# Editing a minibinder against coenzyme PQQ synthesis protein D

A histidine on a strand of the target offers a binder two things at once: a backbone to pair with and a ring to surround. The target is coenzyme PQQ synthesis protein D from Actinomycetes, possibly a single domain of it, and the binder is a 92-residue miniprotein. All structures and binding outcomes here are computed predictions, not measurements.

Target sequence: MSLALAAHVSATETEDGGMVLLDGRSGRHWKLNPTGGAILRVLLGEPSQEAAIGVLLRAHPQSAERIPDDVVNLVRTLRDRQLVAS

Starting binder: MVDLKKVFLKFLSFASKAIAFIRGEPNPINEFPIDYSKIKNKKDLVKALKEYFDAIKELFEERKGKMSKENRKKAEKELKKIKKLIKELEKS

In silico complex, binder last:
């Protein structure tokens, strides 16, 4: 199942290569650093978390050992904070 | 003419880096409790940024003795960027 931003969440790219998510319900902002932003952009464009990991592994072979854990941890945080729809 | 949202987004970038260095752990995602929808003008934004900057400085002072010299220097660099950003906003 593909990941999508929750209906109340909007995203803005930042000059540092990261991203800011606005939770429109609470007015809270969440700052993703460049690594977090790259992961989220791929997650939003792929049909599954496994597919997104595959894309990231091909794009960043030098980070291959940490990519699966980084993806899992980011998705868990996004879901826990209701920033994405599963 | 000053773009308040652009200043706010720069603040978030500098603050997230400072906090990461202060805590000694990079975090791909950080929550910021500032409700930008309540910011109606430059004066409101300056006040909100100063309050959160003060909180970051307090965190820095609390953890300073536990930080590596490298992380302390990096955190100080980001804090200086925040101070400059707020000062420039006040003058704009």
């Amino acid at each position: 199942m593909s990941l999508a931003l929750a209906a109340h969440v909007s995203a803005t790219e930042t000059e540092d290569g990261g991203m800011v998510l606005l939770d429109g319900r609470s007015g809270r902002h969440w700052k993703l650093n460049p690594t977090g932003g790259a992961i989220l952009r791929v997650l939003l464009g792929e049909p599954s978390q496994e597919a997104a990991i595959g894309v990231l592994l091909r794009a960043h072979p030098q980070s291959a050992e940490r990519i699966p854990d980084d993806v899992v941890n980011l998705v868990r945080t996004l879901r826990d904070r209701q920033l994405v729809a599963s | 003419m000053v773009d308040l949202k652009k200043v706010f987004l720069k603040f978030l970038s500098f603050a997230s880096k400072a906090i990461a260095f202060i805590r000694g752990e990079p975090n791909p995602i950080n929550e910021f409790p500032i409700d930008y929808s309540k910011i109606k003008n430059k004066k409101d934004l300056v006040k909100a940024l100063k309050e959160y900057f003060d909180a970051i400085k307090e965190l820095f002072e609390e953890r300073k003795g536990k930080m590596s010299k490298e992380n302390r220097k990096k955190a100080e660099k980001e804090l200086k960027k925040i101070k400059k950003l707020i000062k420039e906003l006040e003058k704009s």

At the start, the binder's first helix lies against target Val20, His29 and Lys31. A short binder strand pairs with the backbone of target His29 and Lys31, while binder Ile29 nestles among target Trp30, Leu32, Leu74 and Thr77. Each trial edits the baseline, meaning the best binder so far, and is compared with it.

## Trial 1: Leu9Tyr

Leu9Tyr gives a better predicted binder and becomes the baseline. At this position in the first helix, leucine contacts target Val20, whereas tyrosine also reaches target Thr12 and His29. Broader coverage of the target's strands probably explains the gain, which comes even though binder Asp35 loses contact with target Gly27.

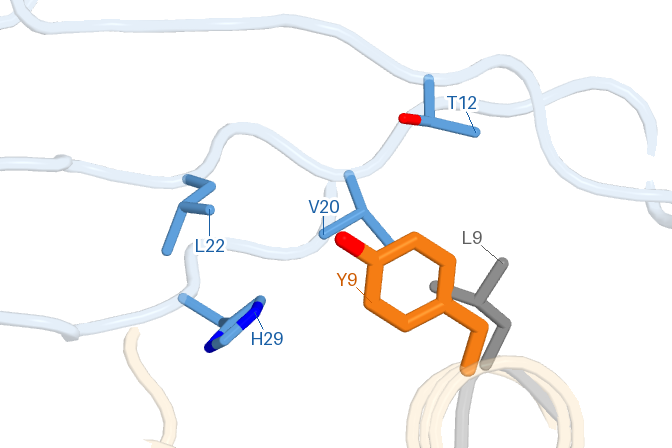
Leu9Tyr, with the old side chain in gray, the new one in orange, and target Thr12, Val20, Leu22 and His29 in blue. In every panel, a dashed line is a polar contact in that particular model; the text follows the consensus of the predictions, so the two can differ.

## Trial 2: Tyr9Arg

Tyr9Arg underperforms in silico, so tyrosine stays. Arginine keeps the contact with target Thr12 but gives up Val20 and His29. A flexible, charged chain seems a poor substitute for a ring on this partly nonpolar patch.

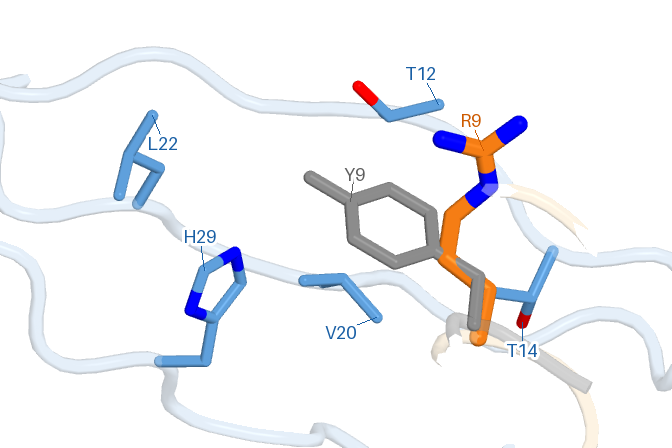
Tyr9Arg beside target Thr12, Val20 and His29.

## Trial 3: Asn30Asp/Phe32Tyr

Asn30Asp/Phe32Tyr is predicted to be harmful and is dropped. These strand positions keep their backbone hydrogen bonds to target Lys31 and His29, respectively, and the ring still rests against Lys31. The pair adds a charge and a hydroxyl, but the contacts do not explain the loss.

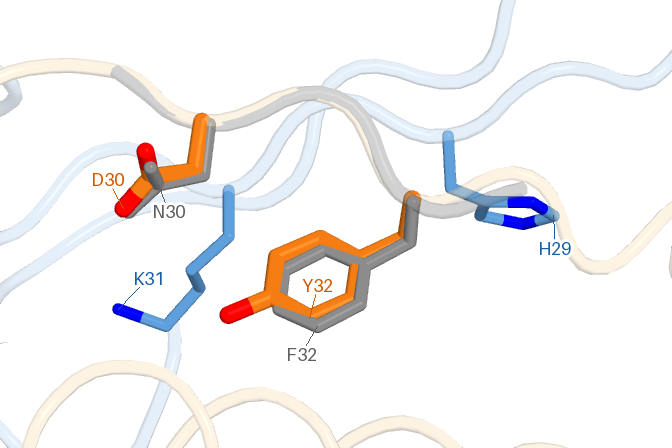
Asn30Asp/Phe32Tyr with target His29 and Lys31.

## Trial 4: Leu12Phe/Glu31Asp

Leu12Phe/Glu31Asp makes a far poorer predicted binder and is discarded. In the baseline, helix residue Leu12 meets target Val20, His29 and Lys31, while strand residue Glu31 touches target Trp30 and forms a salt bridge with target Arg28. The variant cannot be placed reliably on the target. Phenylalanine might crowd the interface, or the shorter aspartate might fit badly, but neither is tested alone.

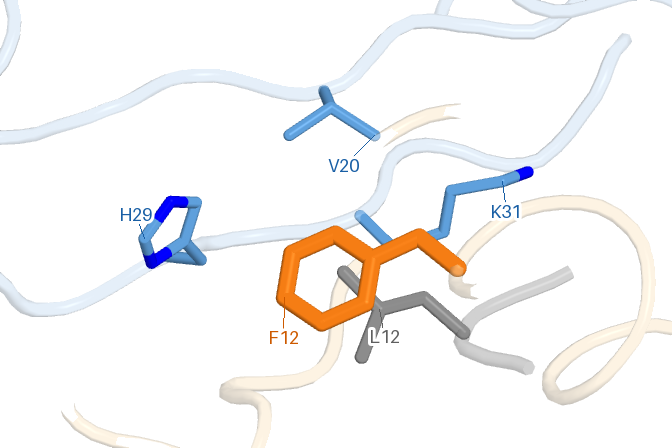
Leu12Phe near target Val20, His29 and Lys31.

## Trial 5: Asn27Ser/Asn30Val

Asn27Ser/Asn30Val outperforms the baseline in silico, and both edits carry forward. Loop position 27 retains its backbone hydrogen bond with target Asn33, as does strand position 30 with target Lys31. Valine's preference for strands could contribute, though the unchanged contacts single out neither edit.

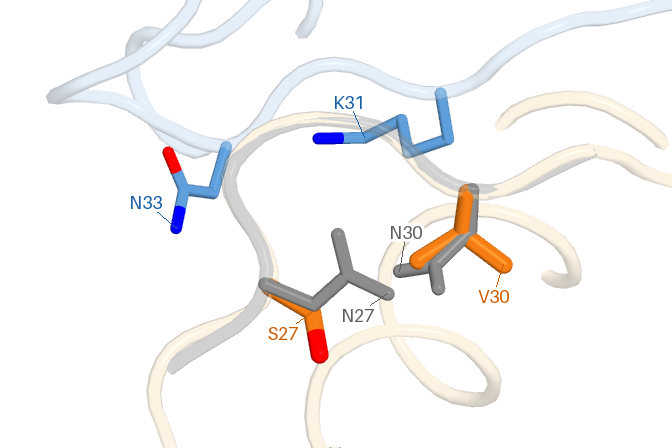
Asn27Ser/Asn30Val alongside target Lys31 and Asn33.

## Trial 6: Tyr9Phe

Tyr9Phe is a poorer predicted binder, and the baseline stands. Without the hydroxyl, the ring still covers target Thr12 and Val20 but no longer engages His29. Leucine and arginine also lack that contact, suggesting that tyrosine's advantage lies in reaching the histidine as well.

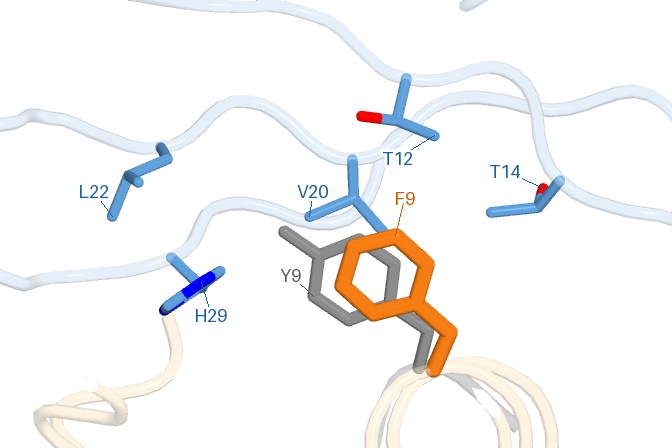
Tyr9Phe facing target Thr12, Val20 and His29.

## Trial 7: Lys5Arg/Ser13Thr

Lys5Arg/Ser13Thr is predicted to be helpful and enters the baseline. In the first helix, Lys5 only grazes target Leu22 and His29, whereas arginine hydrogen-bonds to His29. Binder Ser13 skims target Thr14, Asp16 and Lys31, while threonine, with its extra methyl, settles against the latter two. Either closer contact, or both, could account for the gain.

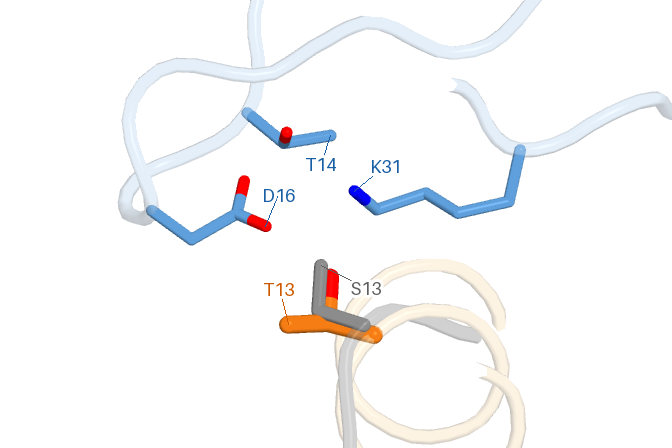
Ser13Thr with target Thr14, Asp16 and Lys31.

## Trial 8: Tyr36Gln

With Tyr36Gln the design underperforms in silico, so the edit is dropped. Both versions of this loop residue bond to the backbone of target Gly27 and touch target His29. The contacts leave the difference unexplained, although a rigid ring may suit the histidine better than a flexible amide.

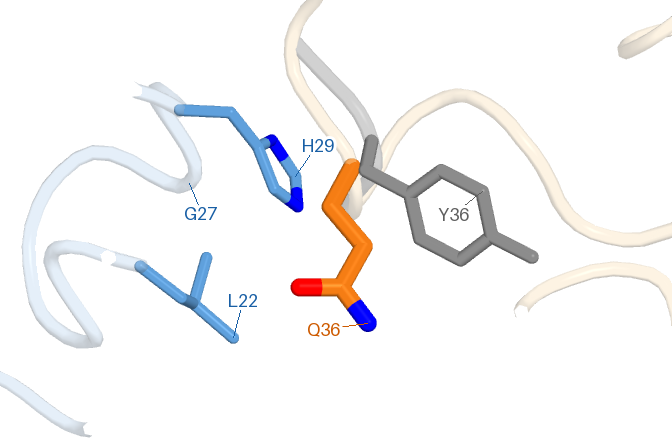
Tyr36Gln near target Leu22, Gly27 and His29.

## Trial 9: Ser27Gln/Val30Gln

Ser27Gln/Val30Gln yields a better predicted binder, which becomes the baseline. The backbone hydrogen bonds to target Asn33 and Lys31 persist, while binder Tyr36 loses its bond to target Gly27. No new contact accounts for the gain. Since valine is replaced here, strand preference alone seems insufficient to explain what suits binder position 30.

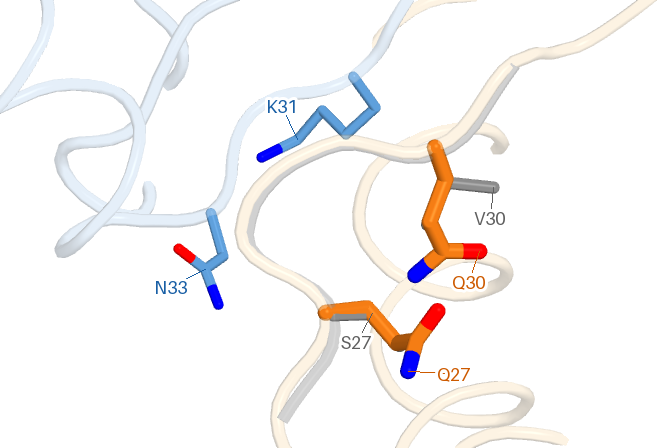
Ser27Gln/Val30Gln beside target Lys31 and Asn33.

## Trial 10: Tyr9Glu/Pro28Phe

Tyr9Glu/Pro28Phe is predicted to be harmful and is not kept. Glutamate loses target Val20 and His29 and only brushes Thr12. In the loop, phenylalanine preserves the backbone bond to target Asn33 and adds contacts with target Thr35, Gly36 and Asp70, while binder Tyr36 regains its bond to target Gly27. Losing tyrosine plausibly outweighs these additions, but the effect of Pro28Phe alone is unknown.

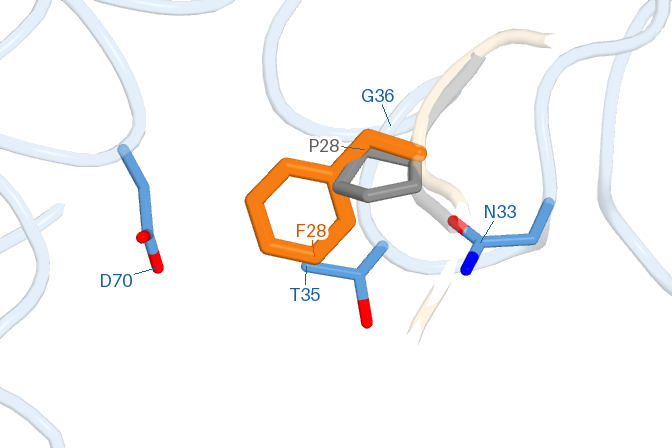
Pro28Phe among target Asn33, Thr35, Gly36 and Asp70.

## Trial 11: Pro26Ile/Tyr36His

Pro26Ile/Tyr36His, a pair of loop edits, underperforms in silico and is set aside. Isoleucine, like proline, hardly reaches target Asn33 and Arg66. The new histidine keeps target His29 and adds Leu22 and Gly27, including a backbone bond to the glycine. Binder Ile34 gains a backbone hydrogen bond to target His29, but binder Arg5 loses its own bond there. Additional contacts do not guarantee a better prediction.

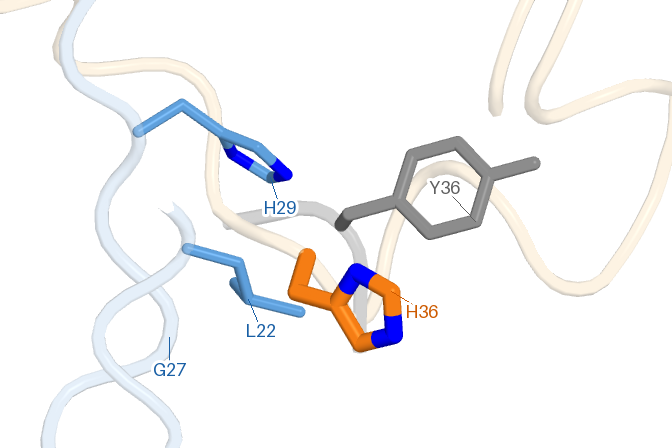
Tyr36His with target Leu22, Gly27 and His29.

## Trial 12: Ser16Asp/Gln30Met

Ser16Asp/Gln30Met gives a poorer predicted binder, leaving the baseline unchanged. In the helix, aspartate keeps serine's contact with target Lys31 and adds a salt bridge, but it also approaches the target's own Asp16. Methionine preserves the strand pairing, and binder Leu12 loses target His29. Repulsion between the acids may outweigh the salt bridge, though methionine could share the blame.

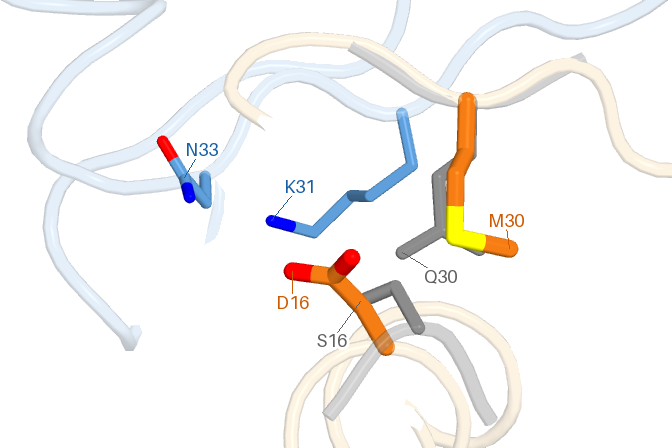
Ser16Asp/Gln30Met shown with target Lys31 and Asn33.

## Trial 13: Arg5Gln/Phe8Ile

Arg5Gln/Phe8Ile is predicted to be harmful, and neither helix edit stays. Glutamine loses arginine's hydrogen bond to target His29 and only grazes target Leu22. Isoleucine touches His29 as phenylalanine does, but binder Tyr9 loses that contact. A looser fit around the histidine may explain the result, despite a new backbone bond to it from binder Ile34 and contact between binder Leu12 and target Lys31.

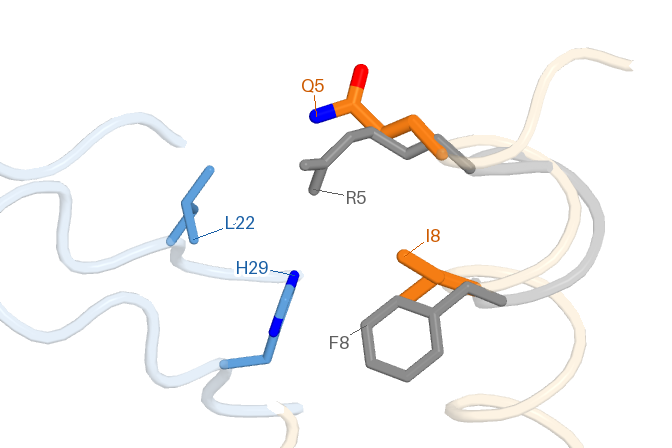
Arg5Gln/Phe8Ile facing target Leu22 and His29.

## Trial 14: Gln27Asn

Gln27Asn is predicted to be harmless, with about the same outcome as the baseline, so glutamine remains. The backbone hydrogen bond to target Asn33 survives. This loop position appears indifferent to the length of its amide side chain.

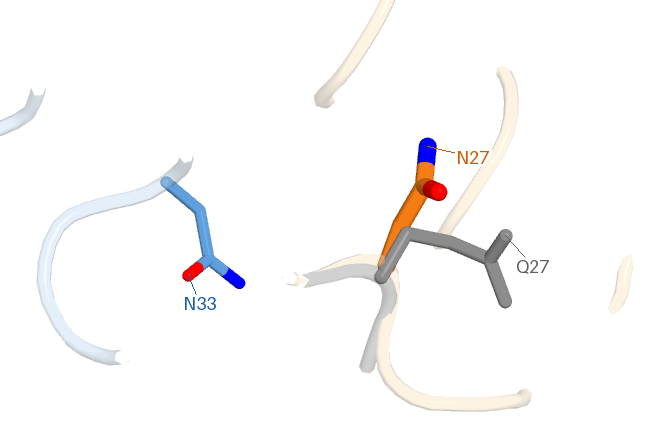
Gln27Asn next to target Asn33.

## Trial 15: Gln27Asn/Glu31Lys

Gln27Asn/Glu31Lys roughly matches the baseline in silico and is not adopted. Asparagine again keeps the bond to target Asn33. Lysine loses the salt bridge with target Arg28 but still lies against target Trp30, and binder Pro33 and Tyr36 gain backbone bonds to target Arg28 and Gly27, respectively. As Gln27Asn alone changes little, the salt bridge seems dispensable, perhaps because those bonds compensate.

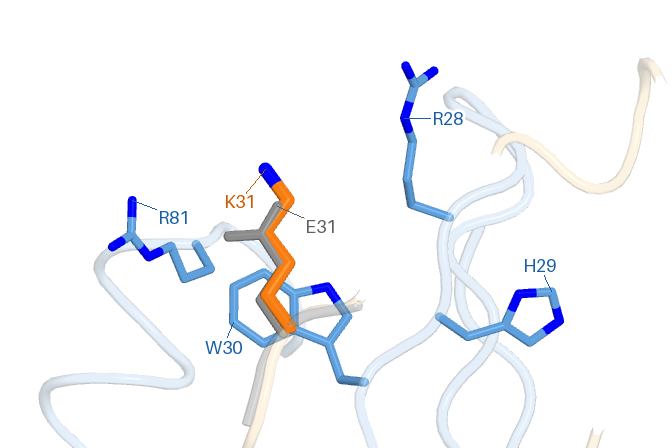
Glu31Lys with target Arg28, His29, Trp30 and Arg81.

## Trial 16: Arg5Lys/Phe32His

Arg5Lys/Phe32His is a poorer predicted binder and is dropped. Lysine trades the hydrogen bond to target His29 for glancing contact with that residue and Leu22. On the binder strand, histidine maintains the backbone pairing but loses phenylalanine's contact with target Lys31, whose long hydrocarbon stem can suit a nonpolar ring. Either loss could matter.

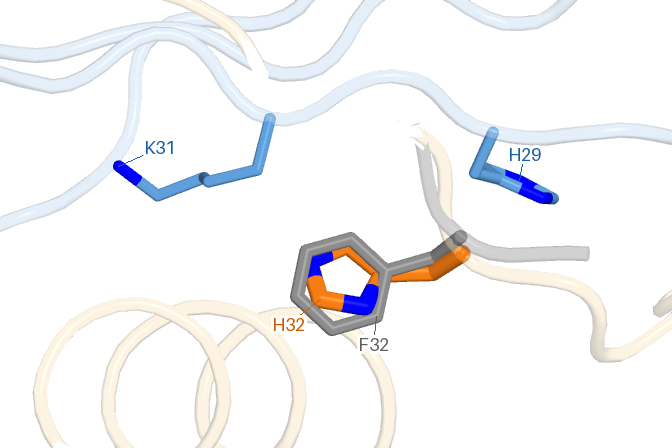
Phe32His beside target His29 and Lys31.

## Trial 17: Leu12Gln/Gln30Trp

Leu12Gln/Gln30Trp underperforms by a wide margin in silico and is discarded. The baseline has Leu12 against target Val20 and His29, and Gln30 paired with target Lys31, but no dependable arrangement emerges for the variant. A polar group in a nonpolar contact and a bulky ring on the strand are both possible causes.

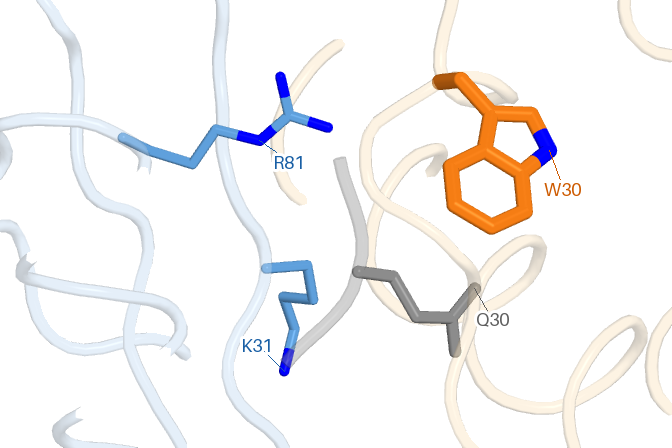
Gln30Trp, with the variant laid onto the earlier design's pose, near target Lys31 and Arg81.

## Trial 18: Pro28Glu/Gln30Pro

Pro28Glu/Gln30Pro is predicted to be very harmful, so the baseline holds. The original residues bond to the backbone of target Asn33 and Lys31, whereas the variant's placement is uncertain. Proline lacks the amide hydrogen used in strand pairing, making Gln30Pro a reasonable suspect, but Pro28Glu also adds charge and may loosen the loop.

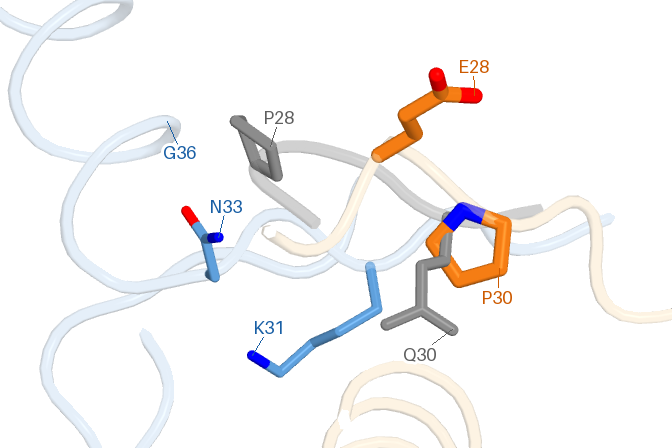
Pro28Glu/Gln30Pro with target Lys31, Asn33 and Gly36.

## Trial 19: Gln30Trp/Glu31Ile

Gln30Trp/Glu31Ile produces a far poorer predicted binder and is rejected. Tryptophan keeps the backbone bond to target Lys31, while isoleucine retains target Trp30 but cannot form the salt bridge with Arg28. Binder Leu12 and Ser16 also lose contact with target His29 and Lys31, respectively. Trial 15 argues against the salt bridge as the sole cause, so the new side chains may instead disturb how the helix sits.

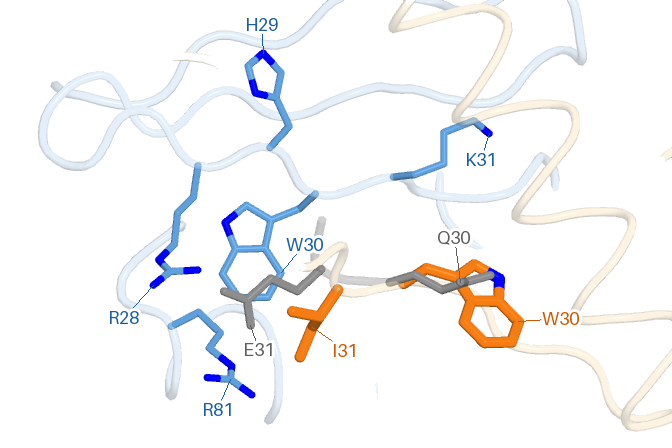
Gln30Trp/Glu31Ile among target Arg28, His29, Trp30, Lys31 and Arg81.

## The resulting design

The best design comes from trial 9 and carries Lys5Arg/Leu9Tyr/Ser13Thr/Asn27Gln/Asn30Gln. It is a far better predicted binder than the start, with a confidently modelled interface.

Final binder: MVDLRKVFYKFLTFASKAIAFIRGEPQPIQEFPIDYSKIKNKKDLVKALKEYFDAIKELFEERKGKMSKENRKKAEKELKKIKKLIKELEKS

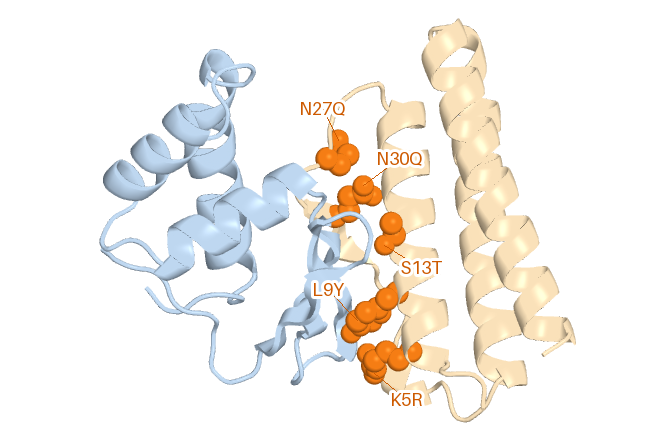
The final complex, with the target in pale blue, the binder in pale orange and side chains that differ from the start as orange spheres.

## What this target wants from a binder

The predictions favor a helix that surrounds target His29 and covers Val20. The clearest preference is for tyrosine at binder position 9, which spans target Thr12, Val20 and His29 and does better than leucine, arginine or phenylalanine. A second tyrosine, at loop position 36, is preferred to glutamine. Paired edits give less direct support for a hydrogen-bonding Arg5, an aromatic Phe8 and an aliphatic Leu12, and for small, neutral Thr13 and Ser16 near target Asp16 and Lys31.

They also favor a loop and strand paired with the backbone of target His29, Lys31 and Asn33. Binder Phe32 and Ile29 supply nonpolar contacts here, although Ile29 is never varied. Glutamine serves at binder position 30, glutamine or asparagine at 27, and a long glutamate or lysine at 31.

The largest predicted losses all involve paired edits, so the cautions are tentative: avoid replacing binder Leu12 with a bulkier or polar residue, placing proline or tryptophan at position 30, or putting aspartate or isoleucine at 31. An acid close to target Asp16 also looks unfavorable, even when it gains a salt bridge.